# Changing a minibinder against an LVIVD repeat protein

The target is an LVIVD repeat-containing protein from Cytophagales.

Target sequence: MTRLFPSLLLLFSCLLLDGCKHYAPPPPPTTGATYRPVYATYATVRSVQTLAPQPLKNVGKIYVKDNYLFINEVGSGIHIVDNRDPANPVRLSFVSIPGNHELAVKDSILYADNTLDLVALNIANPRSIRVMKRIENAFPYPAFPQFTNVRFECADPDRGVVVRWEKSDVKNPQCYR

Starting binder sequence: MYKVIDLDGKVQILSKEEVEKLVEELKSKSDDVFYIAEDEDGLTFIIHKNGVKEFGKRKLPEAKLL

The two are predicted to dock like this:
Amino acid sequence: MTRLFPSLLLLFSCLLLDGCKHYAPPPPPTTGATYRPVYATYATVRSVQTLAPQPLKNVGKIYVKDNYLFINEVGSGIHIVDNRDPANPVRLSFVSIPGNHELAVKDSILYADNTLDLVALNIANPRSIRVMKRIENAFPYPAFPQFTNVRFECADPDRGVVVRWEKSDVKNPQCYR
Amino acid sequence: MYKVIDLDGKVQILSKEEVEKLVEELKSKSDDVFYIAEDEDGLTFIIHKNGVKEFGKRKLPEAKLL
């Protein structure tokens, strides 16, 4: 008497309890504006230059050294101000640093983000500021807009560096946030 | 653990103790040698011979594919 029991296959289907916790990513936005990246070349973004004084518009961090102020212009660089007479500050120059949001100072070196990179500036003489060193690609590529609930054309690092996001009728956007 | 990037763009993953050793080794180097480090929370630091200086948070939120 040989009974074959085909029961072994039924045991594998009953051991998975999937009903209490459904793993799914959040759904992408279905409405709202679509956006396209606007590129600059890597060379343009990495061009740190001292310019004539610029108006203060959207001020970020401020560092005080002796009688000088180092004032972040959010996204753009650093104002250099002679503050010997606080009632009559004199704007000396603007150091253009594309994508600059943070600064930190140790001794006479100012460290600033430059979109993808970290730059170190010698600030020992505030009237003659120069780039000392650069760590290229210290920071993530800016692949997404700073606002949320949007669909957008995915950034392509081979086209350059994204410097802003433009509202556009993007056909079949592949990215969201 | 810390993600540490040198002037040549070389990335290392170092423990707190390894970072402390790196700071000690930097004391014998020129003043223009430094590193940037990122902790697990995305806080970044400049590592220089005269110590460590907080830089700020630099991680951006991730984009997702549709």
């Amino acid at each position: 008497m040989t009974r074959l029991f085909p029961s072994l296959l039924l045991l594998f289907s009953c051991l998975l309890l999937d009903g209490c916790k459904h793993y799914a990513p959040p759904p992408p936005p279905t409405t709202g504006a679509t956006y396209r990246p606007v590129y600059a070349t890597y060379a343009t973004v990495r061009s740190v230059q001292t310019l004539a004084p610029q108006p203060l518009k959207n001020v970020g961090k401020i560092y005080v050294k002796d009688n000088y102020l180092f004032i972040n212009e959010v996204g753009s660089g650093i104002h250099i101000v002679d503050n010997r007479d606080p009632a009559n500050p004199v704007r000396l120059s603007f150091v253009s640093i594309p994508g600059n949001h943070e600064l930190a100072v140790k001794d006479s070196i100012l460290y600033a983000d430059n979109t993808l990179d970290l730059v170190a500036l010698n600030i020992a003489n505030p009237r003659s500021i120069r780039v000392m060193k650069r760590i290229e690609n210290a920071f993530p590529y800016p692949a997404f807009p700073q606002f949320t609930n949007v669909r957008f054309e995915c950034a392509d690092p081979d086209r350059g560096v994204v410097v802003r996001w433009e509202k556009s009728d993007v056909k079949n956007p592949q990215c969201y946030r | 653990m810390y993600k540490v990037i040198d002037l040549d763009g070389k990335v290392q993953i170092l423990s707190k103790e390894e970072v402390e050793k790196l700071v000690e080794e930097l004391k014998s180097k020129s003043d223009d040698v430094f590193y940037i480090a990122e902790d697990e929370d995305g806080l970044t630091f400049i590592i220089h011979k005269n110590g460590v200086k907080e830089f700020g948070k630099r991680k951006l939120p991730e984009a997702k594919l549709l």

All the structures and shifts in binding described here come from computation, not experiment.

## Mutant 1: V33A, F34M, L60E, A63S

All four changes fall in binder loops. Val33 has no stable partner, while Phe34 lies against target Tyr111, Leu118, Ala120, Lys133 and Ile135. Binder Leu60 and Ala63 both meet target Phe144, and Ala63 also reaches target Phe152.

The mutant ranks far lower than the starting design and cannot be placed reliably on the target. Losing the well-surrounded ring at 34 is a plausible cause, but the four changes cannot be separated.

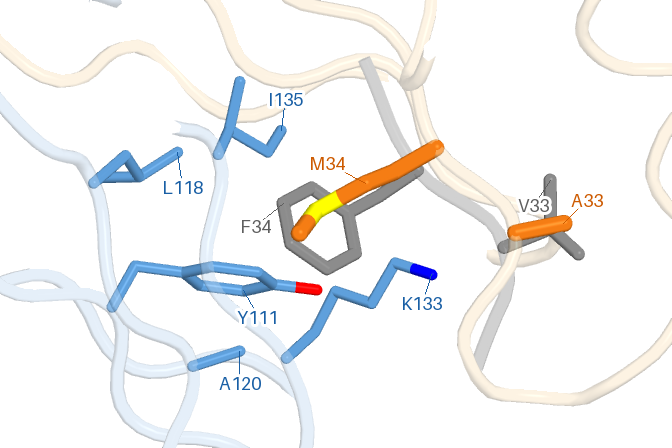
F34M and V33A near target Tyr111, Leu118 and Ile135, with old side chains gray, new ones orange and target residues blue. Dashes in these pictures mark polar contacts in a single prediction; the description keeps to bonds found in a majority of the models.

## Mutant 2: F34Y

F34Y adds a hydroxyl to the binder ring that sits among target Tyr111, Leu118, Ala120, Lys133 and Ile135.

Predicted binding is much weaker, and no dependable complex emerges. This largely nonpolar patch probably offers the hydroxyl too little room or no hydrogen-bond partner.

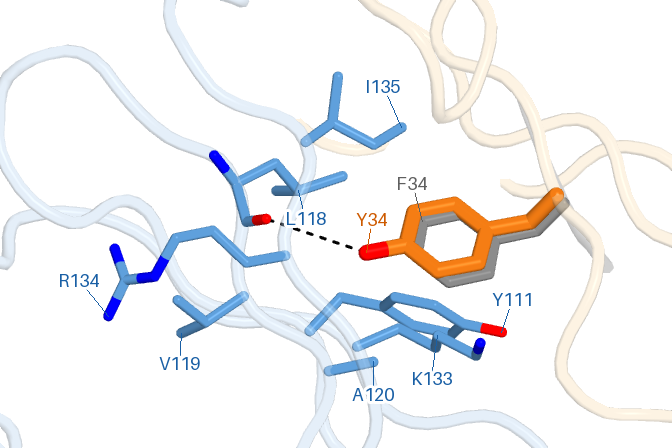
F34Y with target Tyr111, Leu118, Ala120, Lys133 and Ile135.

## Mutant 3: V33D

V33D puts a carboxylate on a binder loop where valine makes no lasting contact.

The change is predicted to improve binding, and this mutant becomes the parent sequence. Asp33 forms a salt bridge with target Lys133, and binder Asp32 now rests against target Met132. The gain likely comes from giving an idle position a charge that complements the nearby lysine.

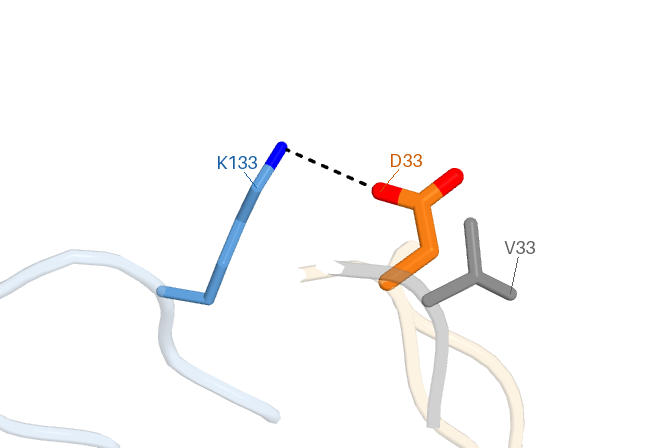
V33D beside target Lys133.

## Mutant 4: K64V

K64V alters the binder's C-terminal tail. Lys64 met target Tyr176 in the starting model, but has no stable partner in the parent sequence.

This mutant ranks lower. Val64 is also unengaged, yet the binder shifts: its Leu60 and Pro61 reach target Phe139, while its Ile5 leaves target Ile135 and its Asp32 loses the salt bridge to target Lys133. Nothing local to position 64 explains the movement.

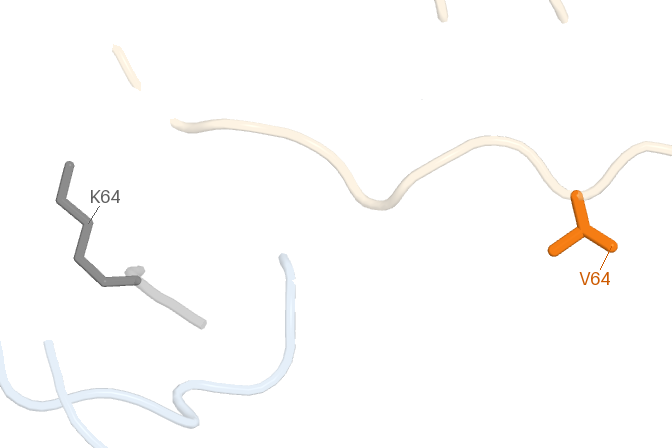
K64V, with the old binder superposed on the new pose and no target residue near enough to draw.

## Mutant 5: L66V

L66V shortens the binder's last residue, which has no persistent hold on the target in the parent sequence.

Predicted binding is essentially unchanged, and leucine is kept. Valine finds no partner either, consistent with a terminus that contributes little.

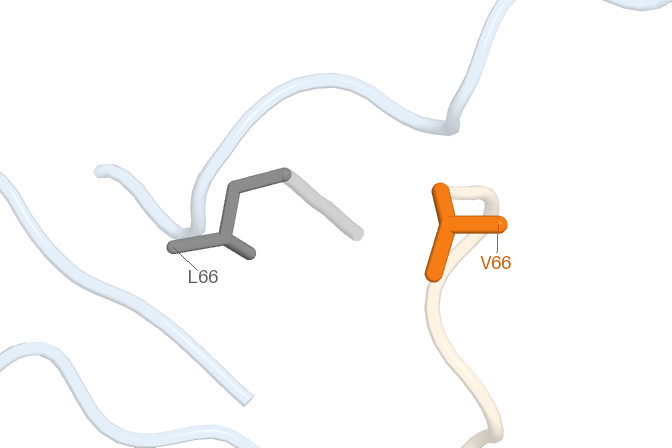
L66V, with the old binder overlaid on the new pose and no target residue within drawing range.

## Mutant 6: D6E, K53E, K64M, L65V

Binder Asp6, on strand 1, grazes target Ile135, and binder Lys53, on strand 5, lies against target Ala104 and Lys106. The tail residues Lys64 and Leu65 are unengaged.

The combination is inferior by the score. Glu6 still grazes its neighbour, and Glu53 forms a salt bridge with target Lys106. The tail docks: Met64 meets target Pro25, Pro26 and Tyr176, Val65 makes light contact, and backbone hydrogen bonds form to target Gln174 and Tyr176. Binder Asp32, however, loses its salt bridge to target Lys133. That loss may matter more than the docked tail, though no single change can be blamed.

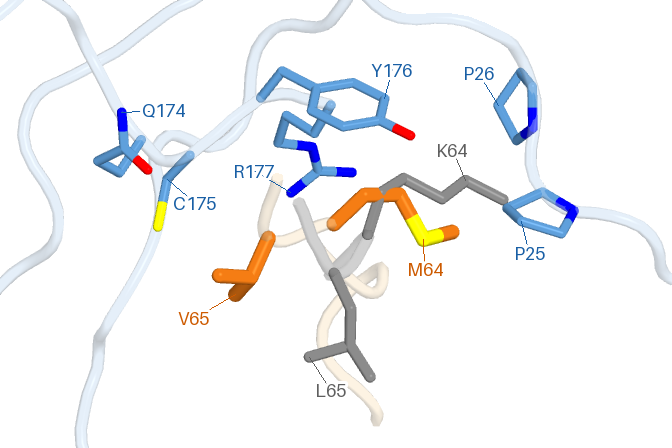
K64M and L65V with target Pro25, Pro26 and Gln174 through Arg177.

## Mutant 7: G51E

G51E adds an acidic side chain to binder strand 5, where glycine only brushes target Lys106.

It is predicted to impair binding severely. Glu51 lies against that lysine without forming a salt bridge, and the binder moves. Its tail bonds to the target backbone and its Thr44 meets target Phe139, but its Asp32 loses the salt bridge to target Lys133 and its Asn50 the hydrogen bond to target Asp107. Glycine may provide the clearance or backbone geometry that positions the preceding loop.

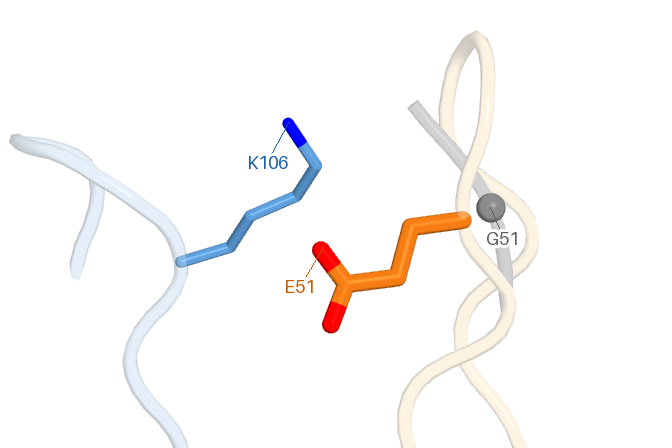
G51E next to target Lys106.

## Mutant 8: P61A

P61A replaces a binder loop proline that has no consistent contact with the target.

Predicted binding is stronger, so Ala61 joins Asp33 in the parent sequence. The binder resettles, with Ala61 making a main-chain hydrogen bond to target Ala138. Binder Leu60 and Ala61 both meet target Phe139, while binder Leu7 leaves target Ile135. Proline restricts the backbone and lacks an amide hydrogen, so removing it plausibly lets this loop pair with the target's.

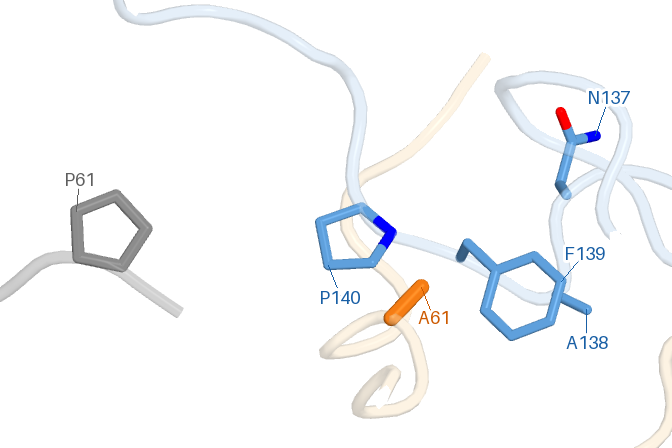
P61A beside target Asn137 through Pro140, with the old binder superposed on the new pose.

## Mutant 9: F34V, I36F, H48W, L60Y

Binder Phe34 occupies the patch around target Leu118, and Ile36 on binder strand 3 touches target Leu118, Ile135 and Phe139. His48 on binder strand 4 skims target Asp107, Ile109 and Tyr111, while binder Leu60 leans on target Phe139.

The mutant falls far below the parent sequence in rank, with no trustworthy binding mode. Shrinking one central side chain while enlarging its neighbour may spoil the fit even though both stay hydrophobic. The other two changes could also contribute.

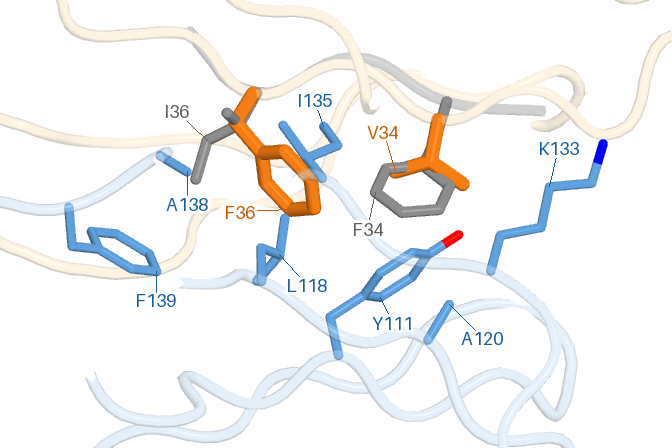
F34V and I36F overlaid on the earlier pose, near target Tyr111, Leu118, Ile135 and Phe139.

## Mutant 10: R58L

R58L replaces a binder loop arginine that forms a salt bridge with target Asp113, bonds to the backbone of target Thr115 and lies along target Phe139.

The two designs rank about equally, and Arg58 stays. Leucine gives up the polar bonds but nestles against target Glu102, Asp113 and Phe139. Packing may compensate, or the salt bridge may be worth little once the cost of shedding water is paid.

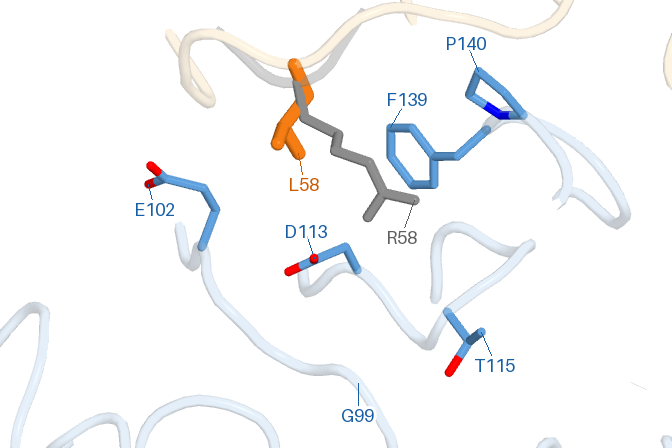
R58L among target Glu102, Asp113, Thr115 and Phe139.

## Mutant 11: F34Y, I36D, K53R, G56F

Binder Phe34 and Ile36 share the surface around target Leu118 and Ile135. On binder strand 5, Lys53 meets target Ala104 and Lys106, and Gly56 just reaches target Glu102.

Predicted binding is far weaker, and the binder's placement is uncertain. F34Y did this alone, so we learn little about the rest, although an aspartate at 36 would be expected to suit its nonpolar surroundings poorly.

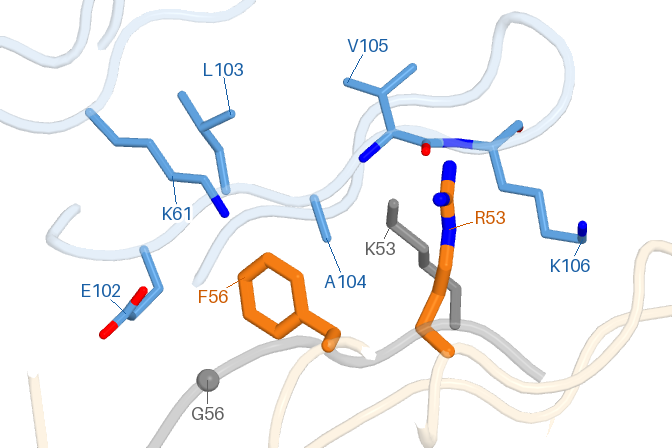
G56F and K53R superposed on the earlier pose, with target Lys61 and Glu102 through Lys106.

## Mutant 12: K53F, G56Y, L60W, A61V

Binder Lys53 contacts target Ala104 and Lys106, and binder Gly56 skirts target Glu102. Binder Leu60 and Ala61 rest on target Phe139, with Ala61 also bonded to target Ala138.

By the score, this set is greatly inferior. Phe53 meets target Lys106 and Tyr111, and Tyr56 meets target Glu102. The binder shifts, taking its Trp60 and Val61 to target Phe144, and hydrogen bonds to the backbone of target Lys106, Thr115 and Ala138 disappear. The combined bulk probably displaces it.

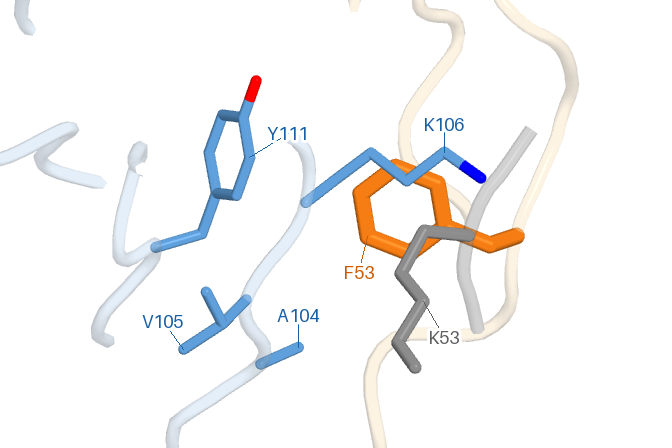
K53F with target Ala104, Val105, Lys106 and Tyr111.

## Mutant 13: L7Q, F55M, R58I, L65I

Phe55, on binder strand 5, is surrounded by target Glu102, Leu103, Tyr111, Ala112, Asp113, Leu118 and Phe139. In the binder's loops, Leu7 touches target Lys133, Arg58 pairs with target Asp113, and Leu65 is free.

Together the changes are predicted to impair binding heavily. Gln7 hydrogen-bonds to target Lys133, Ile58 packs without a salt bridge, and Ile65 remains free. Met55 stays in the site and gains a backbone hydrogen bond with target Lys61, but misses target Leu103, Tyr111 and Phe139. Since leucine was tolerated at 58, the lost ring is the leading suspect, though it is not tested alone here.

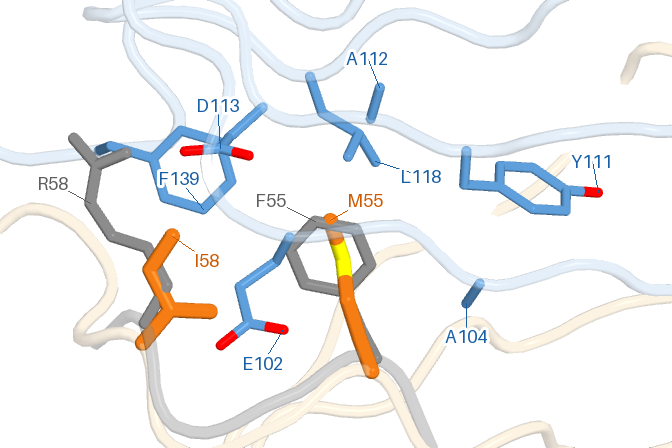
F55M and R58I near target Glu102, Tyr111, Asp113, Leu118 and Phe139.

## Mutant 14: S30E, H48E, K53L, A61V

Binder Ser30 makes glancing contact with target Lys133, as does binder His48 with target Asp107, Ile109 and Tyr111. Binder Lys53 lies by target Ala104 and Lys106, and binder Ala61 holds target Ala138 and Phe139.

This mutant ranks higher, and all four changes enter the parent sequence. Glu30 has no stable partner, and Glu48 stays marginal. Leu53 covers target Ala104 and Tyr111, while Val61 keeps the backbone bond and fits against target Ala138, Phe139 and Pro140. Binder Leu7 regains target Ile135, though binder Asn50 loses its backbone bond with target Lys106.

Better nonpolar packing and less positive charge beside that lysine are reasonable explanations, but neither is isolated. A61V also appeared in mutant 12, where it sat quite differently, so its contacts seem to depend on the accompanying changes.

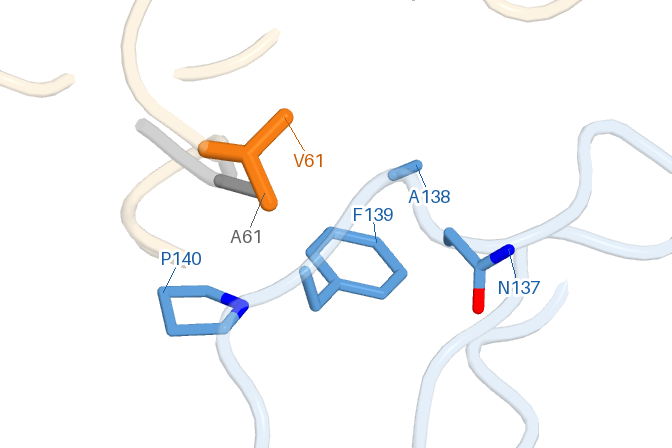
A61V alongside target Asn137, Ala138, Phe139 and Pro140.

## Mutant 15: F55E

F55E substitutes a carboxylate for the binder ring lying against target Glu102, Leu103, Tyr111, Ala112, Asp113 and Leu118.

Predicted binding weakens sharply, leaving no credible docked arrangement. Glutamate likely both forfeits the ring's packing and is repelled by the site's acidic residues.

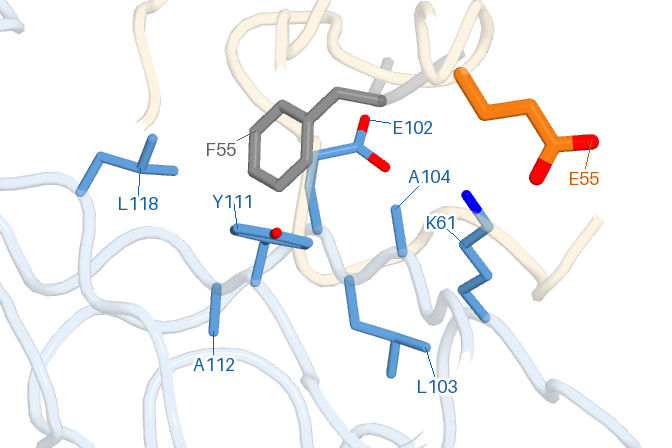
F55E overlaid on the earlier pose, with target Lys61, Glu102, Tyr111 and Leu118.

## Mutant 16: L53M

L53M puts a more flexible side chain where binder Leu53 touches target Ala104 and Tyr111.

The ranking hardly moves, and Leu53 is retained. Methionine lies along target Ala104, Val105 and Lys106, apparently exchanging one modest packing surface for another of similar value.

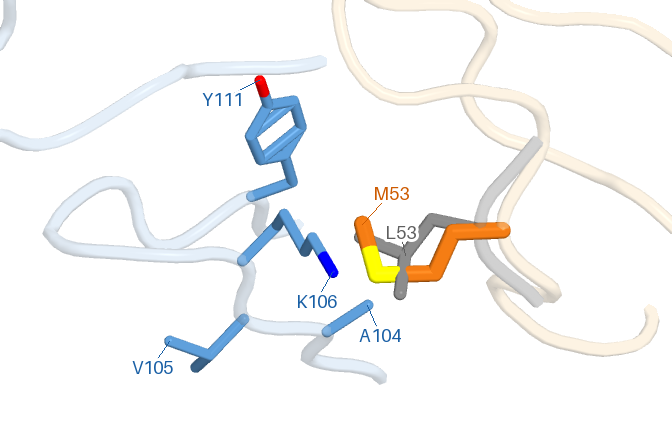
L53M with target Ala104, Val105, Lys106 and Tyr111.

## Mutant 17: L7D, L53E, K59W, V61W

Binder Leu7 touches target Lys133 and Ile135, and binder Leu53 touches target Ala104 and Tyr111. The target loop from Ala138 to Pro140 is brushed by binder Lys59 and held by binder Val61.

The result ranks far lower. Asp7 and Glu53 form salt bridges with target Lys133 and Lys106 respectively, but the binder shifts. Its Trp59 finds no partner, its Trp61 only grazes target Arg177, and its Leu60 leaves target Phe139. The new charge pairs apparently cannot repay the lost packing and the broken bond to target Ala138.

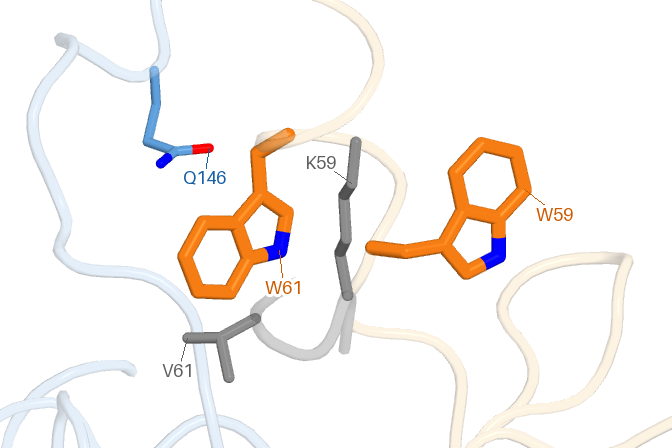
V61W and K59W with target Gln146, the old binder superposed on the new pose.

## The final design and what the target wants

The best design is mutant 14, which carries S30E, V33D, H48E, K53L and P61V relative to the start. It ranks far higher than the starting binder, and its interface is predicted with confidence.

Final sequence: MYKVIDLDGKVQILSKEEVEKLVEELKSKEDDDFYIAEDEDGLTFIIEKNGVLEFGKRKLVEAKLL

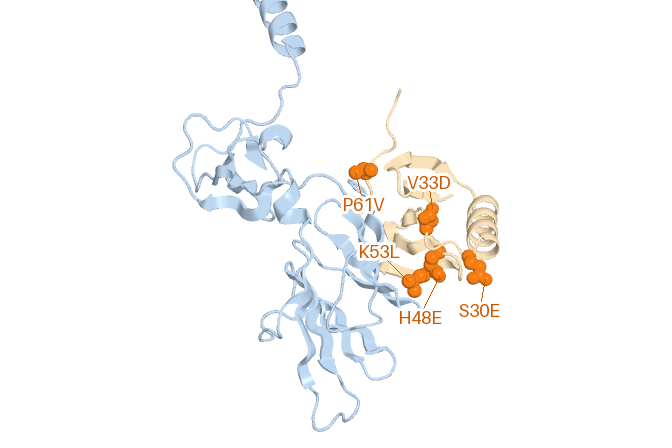
The final complex, with the target pale blue, the binder pale orange and side chains that differ from the start as orange spheres.

The predictions favor a hydrophobic centre in which binder Phe34, Ile36, Ile46 and Phe55 cover the target strands around Tyr111, Leu118 and Ile135. Both phenylalanines are worth keeping: even a hydroxyl at 34 is very costly, as is an acid at 55.

Around that centre, they favor an acid at binder position 33 facing target Lys133, and glycine at 51 beside the bond from binder Asn50 to target Asp107. Binder position 61 does best with a small non-proline residue, alanine or valine, whose backbone can pair with target Ala138. There is more latitude at binder position 53, where leucine and methionine fare alike, and at 58, where leucine can stand in for arginine.

The predictions argue against crowding binder positions 53 to 61 with several new aromatic residues, and against trading nonpolar packing for peripheral salt bridges. Docking the tail brought no net benefit in the mutants that restored it. Added contacts appear useful only when the binder stays well seated on the central patch.